How can a small protein grip a mostly helical surface on which greasy side chains lie among arginines and glutamines? It must cover the nonpolar atoms without stranding polar groups away from water. The target here is an HTH marR-type domain-containing protein from Actinoplanes, and the binder is an 87-residue minibinder.

Target sequence: MYREYLAALVLFHQSAAQAVGLGPTDYQALNLLELRGPQTPGALATGLGLTTGATTRLVDRLVSAGYVERTMNTSDRRKITVAAVATPPALTGLLAGVRASIGAYVSGLDRNQQAVLQGYWQAATTGYADAVADLAARRH

Starting binder: SEREVIAEGEEIFRDYLAAGNIGSLLDGAAYHLQEYKAAVDAGASPEEIREKRDEAKETVAYDKKKAKALGDKEALKKLEKLEKVLQ

A model of the two together, with the target as the first chain:
Amino acid sequence: MYREYLAALVLFHQSAAQAVGLGPTDYQALNLLELRGPQTPGALATGLGLTTGATTRLVDRLVSAGYVERTMNTSDRRKITVAAVATPPALTGLLAGVRASIGAYVSGLDRNQQAVLQGYWQAATTGYADAVADLAARRH
Amino acid sequence: SEREVIAEGEEIFRDYLAAGNIGSLLDGAAYHLQEYKAAVDAGASPEEIREKRDEAKETVAYDKKKAKALGDKEALKKLEKLEKVLQ
């Protein structure tokens, strides 16, 4: 059951990325920028497990597509941040459909059941994020 | 207190989730509140705790702009409440 859930999650996001013309890493970069807000290119590179050069090329692609902007901080003009400014319209619809289906199930749970579910999301997020960081560290 | 801020913030997210809202505008603020809580739980320096709280405030401001642009009044109300708590 758990591995079936993971396969469905990964396959959906891979398919969604293809449907909107984004590479898998470009798709994840846009997701992290939407989730975490504006980031420096260095912070984004670390979060994706990429080199600075690969991150620069990725940001250039997302800027060209109109999904991301680089901005200069007015109080520190040497500081550049990268921010999501649009989502592919087809992706918005795909995400909304999946989230509505899952949300309907979640809204039928009581508060204790919802707390257990949030605990699972936190534990899994931490476990996978730590594993990704370890893999990224091994590349250098 | 730091603990009261965290507890109030967690209640806001629980209420938003209870309505069936997942993968949404509050996810970023929830992530940063968790980071702030982790720093408090670990007994981090006052400077690190302040940095995590400031990151949560910045994310709330970013998410409020998105909620406003999307016309999502429910999310905007929750984000405004969270902003007040984080002051």
């Amino acid at each position: 059951m758990y591995r079936e859930y993971l396969a469905a999650l990964v396959l959906f996001h891979q398919s969604a990325a293809q449907a909107v013309g984004l590479g898998p890493t470009d798709y994840q970069a846009l997701n992290l920028l939407e989730l975490r807000g504006p980031q420096t290119p260095g912070a984004l590179a670390t979060g994706l497990g990429l080199t600075t050069g690969a991150t620069t090329r990725l940001v250039d692609r997302l800027v060209s597509a109109g999904y991301v902007e680089r901005t200069m901080n007015t109080s520190d003009r040497r500081k550049i941040t990268v921010a999501a400014v649009a989502t592919p319209p087809a992706l918005t619809g795909l995400l909304a459909g999946v989230r509505a289906s899952i949300g309907a199930y979640v809204s039928g749970l009581d508060r204790n059941q919802q707390a257990v579910l949030q605990g699972y999301w936190q534990a899994a997020t931490t476990g996978y994020a730590d594993a990704v960081a370890d893999l990224a560290a091994r590349r250098h | 207190s730091e603990r009261e801020v965290i507890a109030e913030g967690e209640e806001i997210f629980r209420d938003y989730l209870a309505a069936g809202n997942i993968g949404s505008l509050l996810d970023g603020a929830a992530y940063h509140l968790q980071e702030y809580k982790a720093a408090v739980d670990a007994g981090a320096s006052p400077e690190e705790i302040r940095e995590k709280r400031d990151e949560a405030k910045e994310t709330v401001a970013y998410d409020k702009k998105k909620a406003k642009a999307l016309g999502d009044k429910e999310a905007l109300k929750k984000l405004e409440k969270l902003e007040k708590v984080l002051q």

Nothing here is measured in a laboratory: structures are predicted, and each effect is judged by a computed interface score. Every variant is compared with its parent, the best design so far.

## Variant 1: His32

What does glutamine in place of His32, in binder helix 2, do?

Result: The variant is far inferior by the score. His32 only grazes target Arg36, yet without it the binder cannot be placed reliably. So light a contact does not explain the loss.

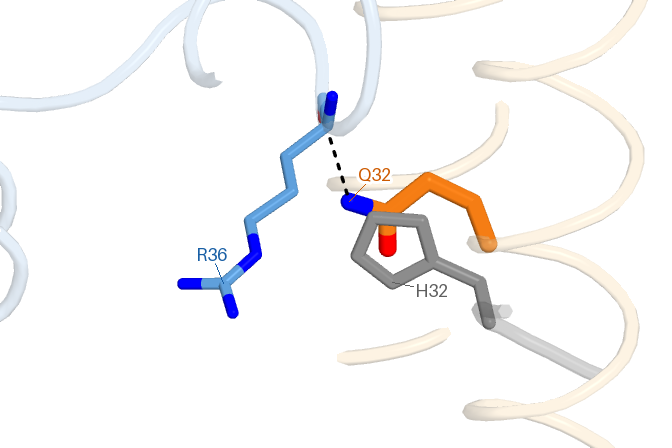
Glutamine in place of His32 near target Arg36, with the old side chain gray, the new one orange and the target's residues blue. Here and below, any dashes link polar atoms that lie close in one sampled model; the description keeps to bonds found in a majority of the models.

## Variant 2: Glu11 and Gln34

How does the binder fare with asparagine in place of Glu11 and proline in place of Gln34?

Result: By the score, it is inferior. The original residues lightly touch target Arg111 and Gln122, respectively, and the variant's placement is uncertain. Proline may disrupt helix 2, but its effect is not isolated.

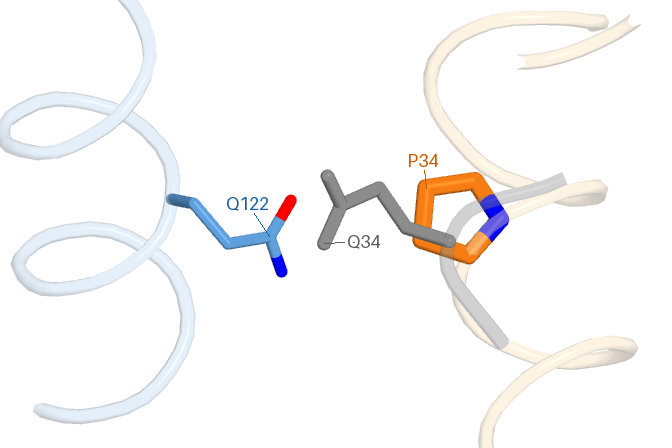
Proline in place of Gln34, near target Gln122.

## Variant 3: Ala18

What follows from asparagine in place of Ala18, in binder helix 1?

Result: This design is far inferior by the score. Ala18 brushes target Ser107, Arg111 and Gln114, whereas asparagine yields no dependable complex. Space here may be too tight for a larger side chain.

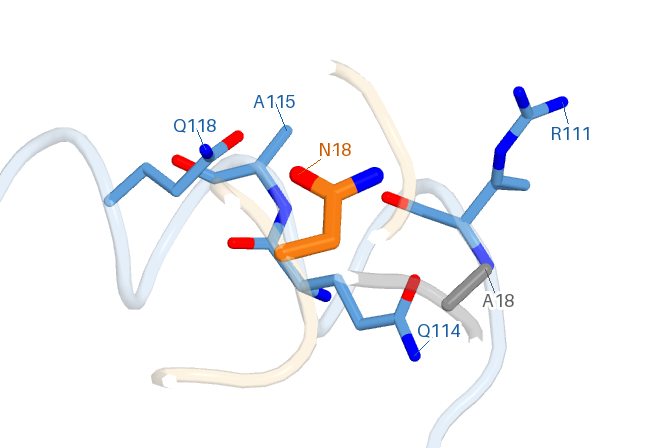
Asparagine in place of Ala18, overlaid on the parent's pose, with target Arg111, Gln114, Ala115 and Gln118.

## Variant 4: Ala19 and Asp27

What about aspartate in place of Ala19 and leucine in place of Asp27?

Result: The pair proves inferior by the score. In the parent, Ala19 on helix 1 skims target Ser107, and Asp27 on helix 2 skims target Leu35. The variant's pose is unresolved, and neither substitution can be blamed alone.

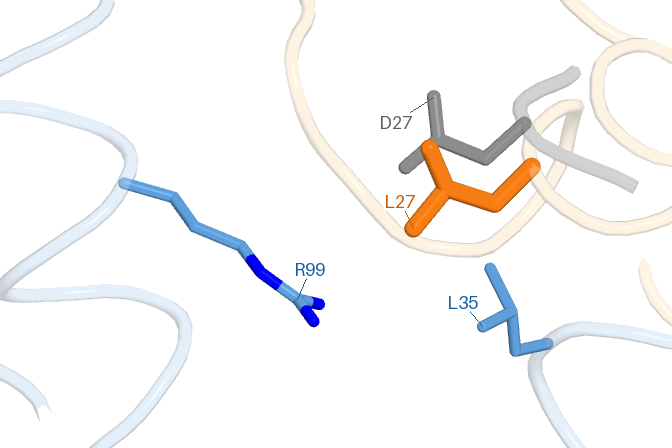
Leucine in place of Asp27, with target Leu35 and Arg99.

## Variant 5: Ile22

How does the binder respond to asparagine in place of Ile22, in a loop?

Result: The score rates it far inferior. Ile22 nestles against target Arg99, Ile102 and Gly103, and no trustworthy pose survives its replacement. A polar amide probably suits this largely nonpolar contact poorly.

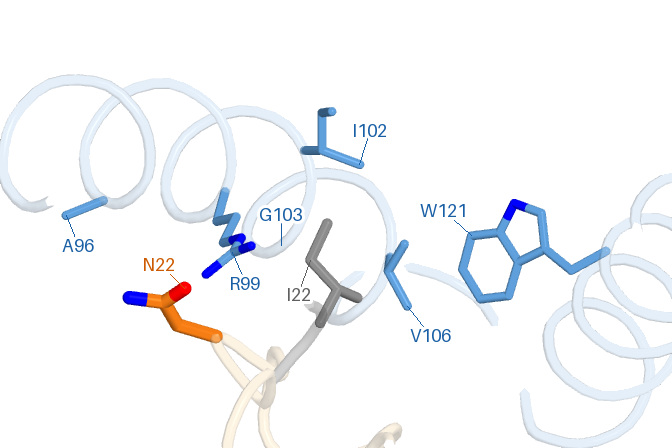
Asparagine in place of Ile22, overlaid on the parent's pose, with target residues including Arg99, Ile102 and Gly103.

## Variant 6: Tyr31

What happens with phenylalanine in place of Tyr31, in helix 2?

Result: The variant is about level by the score, so the parent stays. Both rings rest against target Arg36, suggesting that the hydroxyl adds little.

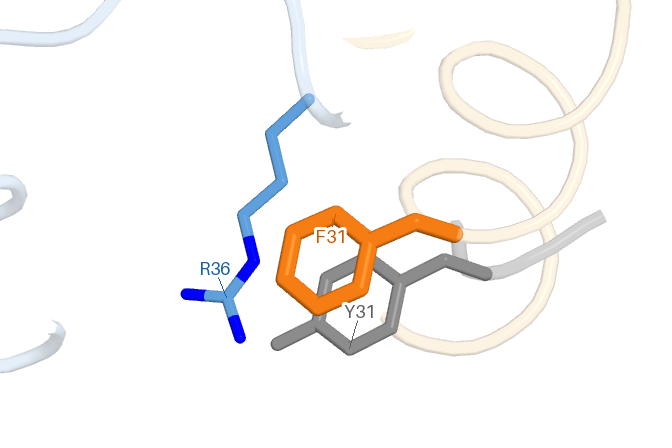
Phenylalanine in place of Tyr31, beside target Arg36.

## Variant 7: Gln34 and Tyr62

What comes of leucine in place of Gln34 and histidine in place of Tyr62?

Result: The combination is inferior by the score. Tyr62, in binder helix 3, lies against the target's Gly37–Pro38 loop and hydrogen-bonds to its Ala84 backbone, while Gln34 grazes target Gln122. The variant has no reliable pose, leaving the cause open.

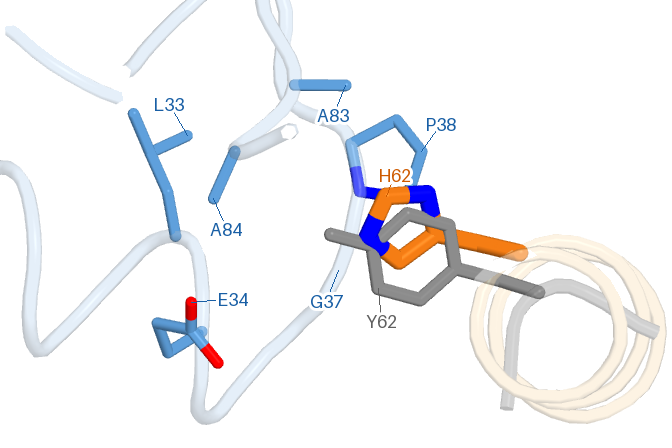
Histidine in place of Tyr62, with target residues including Gly37, Pro38 and Ala84.

## Variant 8: Gln34 and Tyr62

How do glutamate in place of Gln34 and tryptophan in place of Tyr62 compare?

Result: By the score, they roughly tie with the parent, which is retained. Glutamate still brushes target Gln122. Tryptophan covers target Gly37 and Pro38 without the Ala84 hydrogen bond, which may therefore be dispensable.

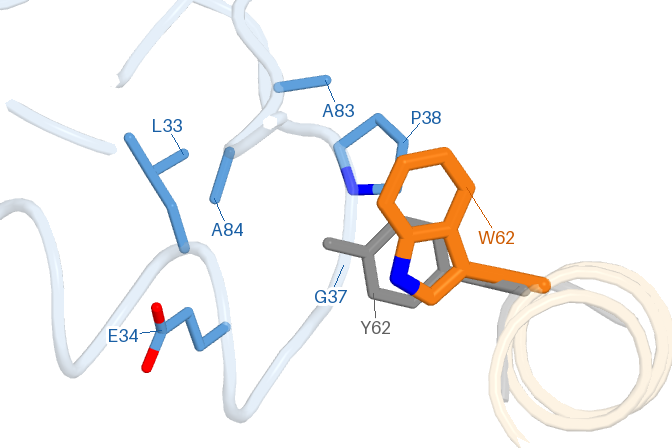
Tryptophan in place of Tyr62, with target residues including Gly37, Pro38 and Ala84.

## Variant 9: Ala18 and Tyr31

What is the effect of asparagine in place of Ala18 with aspartate in place of Tyr31?

Result: It leaves the design far inferior by the score. The ring that lay against target Arg36 is gone, and the binder's placement is doubtful. Asn18 alone already causes a large loss, so aspartate's share is unknown.

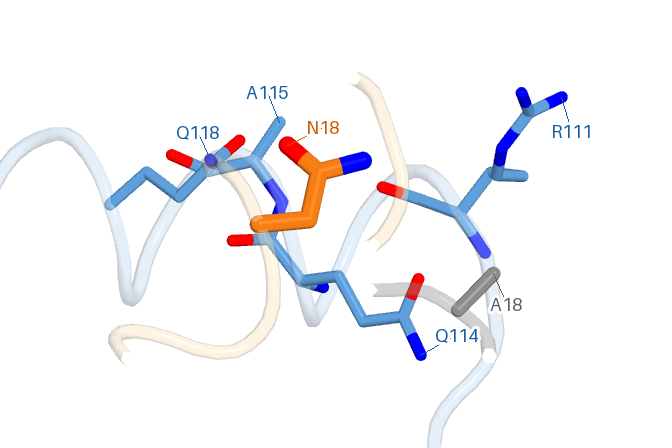
Asparagine in place of Ala18, with this variant overlaid on the parent's pose near target Arg111, Gln114, Ala115 and Gln118.

## Variant 10: Gln34 and Tyr62

What do asparagine in place of Gln34 and arginine in place of Tyr62 do?

Result: The variant is superior by the score and becomes the parent. Binder Asn34 keeps a light touch on target Gln122. Arg62 trades tyrosine's contacts for a hydrogen bond to the backbone of target Glu34. Its long, hydrogen-donating side chain plausibly suits a backbone carbonyl, though either substitution could contribute.

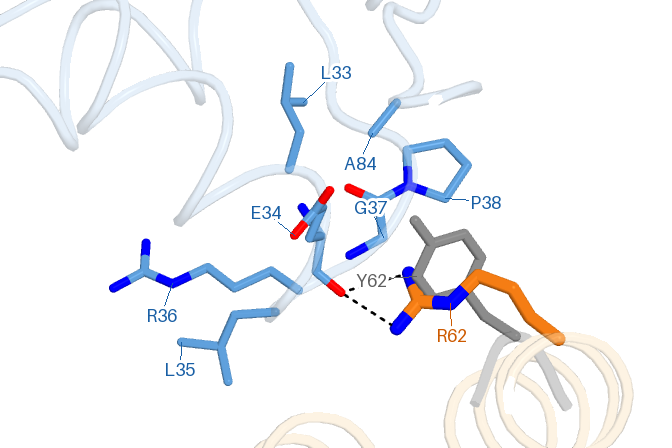
Arginine in place of Tyr62, with target residues including Glu34, Gly37 and Pro38.

## Variant 11: Arg14

What follows from leucine in place of Arg14, in helix 1?

Result: Superior by the score, this variant is carried forward. Arg14 held a positive charge near target Arg111. Leucine instead fits against target Arg111, Gln114 and Ala115, although binder Leu17 loses its packing against target Gln118. Reduced repulsion and new packing probably outweigh that loss.

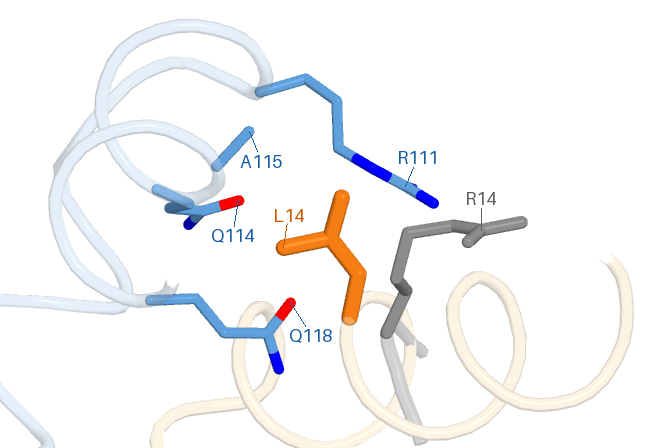
Leucine in place of Arg14, with target Arg111, Gln114, Ala115 and Gln118.

## Variant 12: Gly23 and His32

How does the binder fare with glutamine in place of Gly23 and glutamate in place of His32?

Result: It is far inferior by the score. In the parent, Gly23's backbone hydrogen-bonds to target Arg99, and His32 now bonds to the backbone of target Arg36. No credible pose remains. The loop may need glycine's flexibility, and glutamate cannot ordinarily donate a hydrogen bond, but these effects are not separated.

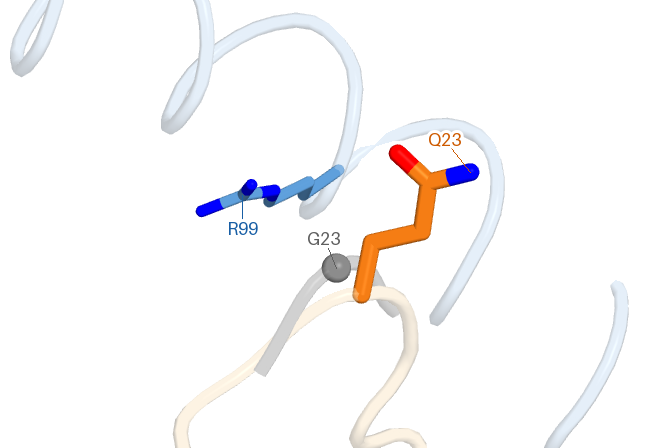
Glutamine in place of Gly23, near target Arg99.

## Variant 13: Gly20

What happens with isoleucine in place of Gly20, in the binder's loop?

Result: The score marks it far inferior. Gly20 just reaches target Arg99, Gly103 and Ser107, and with isoleucine the docking becomes uncertain. A branched side chain may crowd the target helix or strain the loop.

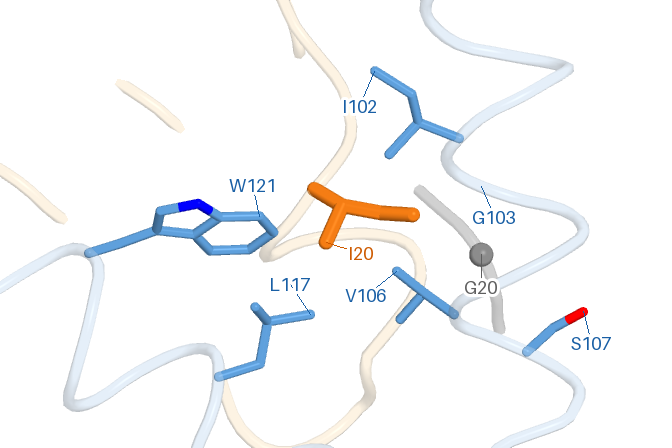
Isoleucine in place of Gly20, overlaid on the parent's pose, with target residues including Gly103, Val106 and Ser107.

## Variant 14: Phe13 and Ala18

What comes of valine in place of Phe13 and glycine in place of Ala18, both in helix 1?

Result: The pair is superior by the score, and both are kept. Position 13 grazes target Gln118 before and after. Where alanine only brushed target Ser107 and Gln114, Gly18 makes a backbone hydrogen bond to Gln114. Losing the methyl may allow a closer approach, consistent with asparagine's poor showing, but valine may also contribute.

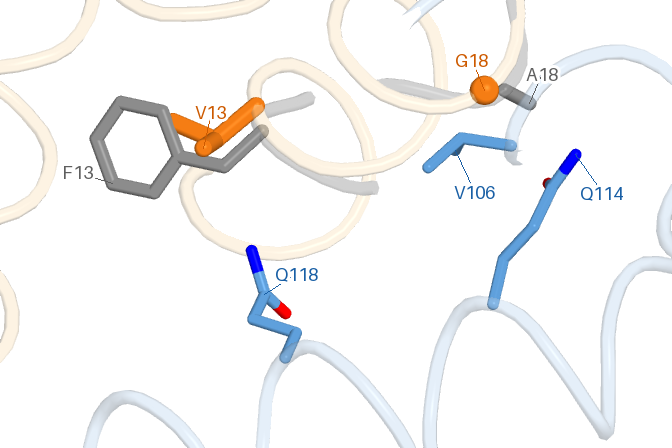
Glycine in place of Ala18 and valine in place of Phe13, with target Val106, Gln114 and Gln118.

## Variant 15: Asp27 and Gly28

What about serine in place of Asp27 and phenylalanine in place of Gly28, in helix 2?

Result: By the score, the variant is far inferior. Position 27 still skims target Leu35, as Gly28 did, while Phe28 presses against target Glu34 and Leu35. Added contact does not explain the drop. The ring may wedge the helices apart, or Asp27, also replaced in variant 4, may matter.

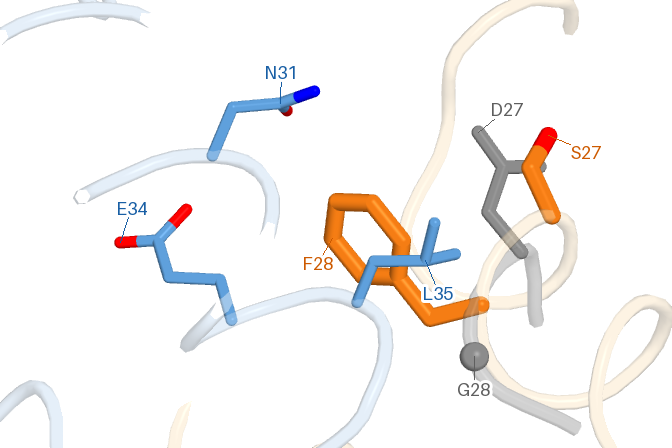
Phenylalanine in place of Gly28 and serine in place of Asp27, with target Asn31, Glu34 and Leu35.

## Variant 16: Glu11

What does tyrosine in place of Glu11, in helix 1, do?

Result: This substitution is inferior by the score. In this parent, Glu11 forms a salt bridge with target Arg111, which neutral tyrosine scarcely contacts. The lost charge pairing is the likely cost.

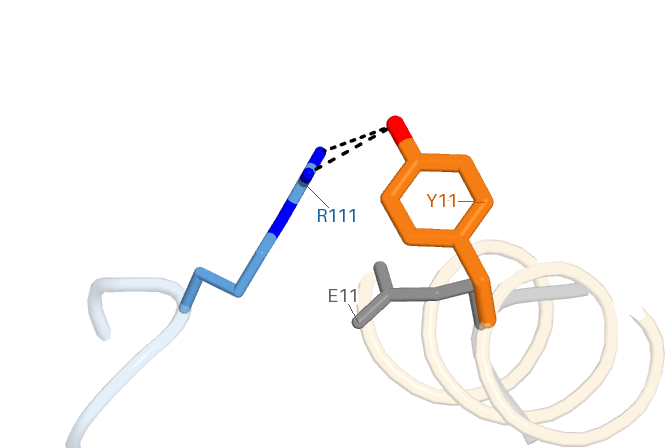
Tyrosine in place of Glu11, near target Arg111.

## What the target wants

The best design is variant 14, far superior to the start by the score, with a confidently predicted interface. It carries Val13, Leu14, Gly18, Asn34 and Arg62.

Final binder: SEREVIAEGEEIVLDYLGAGNIGSLLDGAAYHLNEYKAAVDAGASPEEIREKRDEAKETVARDKKKAKALGDKEALKKLEKLEKVLQ

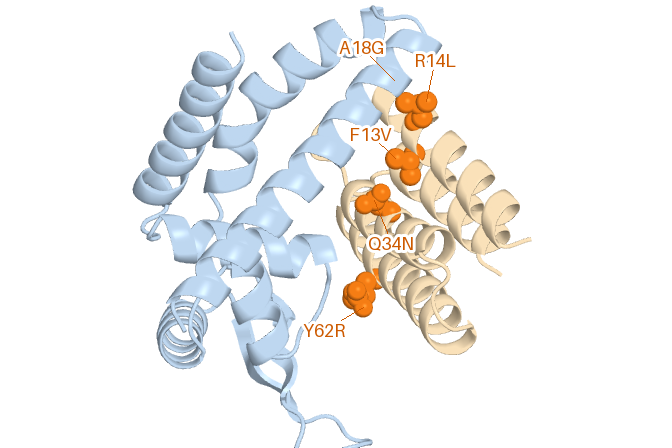
The final complex, with the target pale blue, the binder pale orange and side chains that differ from the start as orange spheres.

On binder helix 1, the predictions favor acids at 11 and 15 to pair with target Arg111. They favor leucine at 14 against target Arg111, Gln114, Ala115 and Gln118, and a tiny residue at 18, whose backbone bonds to target Gln114. Binder Leu17, never varied, covers target Val106 and Trp121.

In the loop, the modelled interface uses hydrophobic Ile22 against target Arg99, Ile102 and Gly103, with Gly23's backbone bonding to that arginine. On helix 2, an aromatic ring at 31 and histidine at 32 engage target Arg36. Binder Arg62 is favored together with Asn34, although its hydrogen bond is not among the final design's main contacts.

The predictions argue against positive charge at binder position 14, larger side chains at 18 or 20, a polar residue at 22 and the loss of His32. Less certainly, they also disfavor bulk at 28 and proline at 34.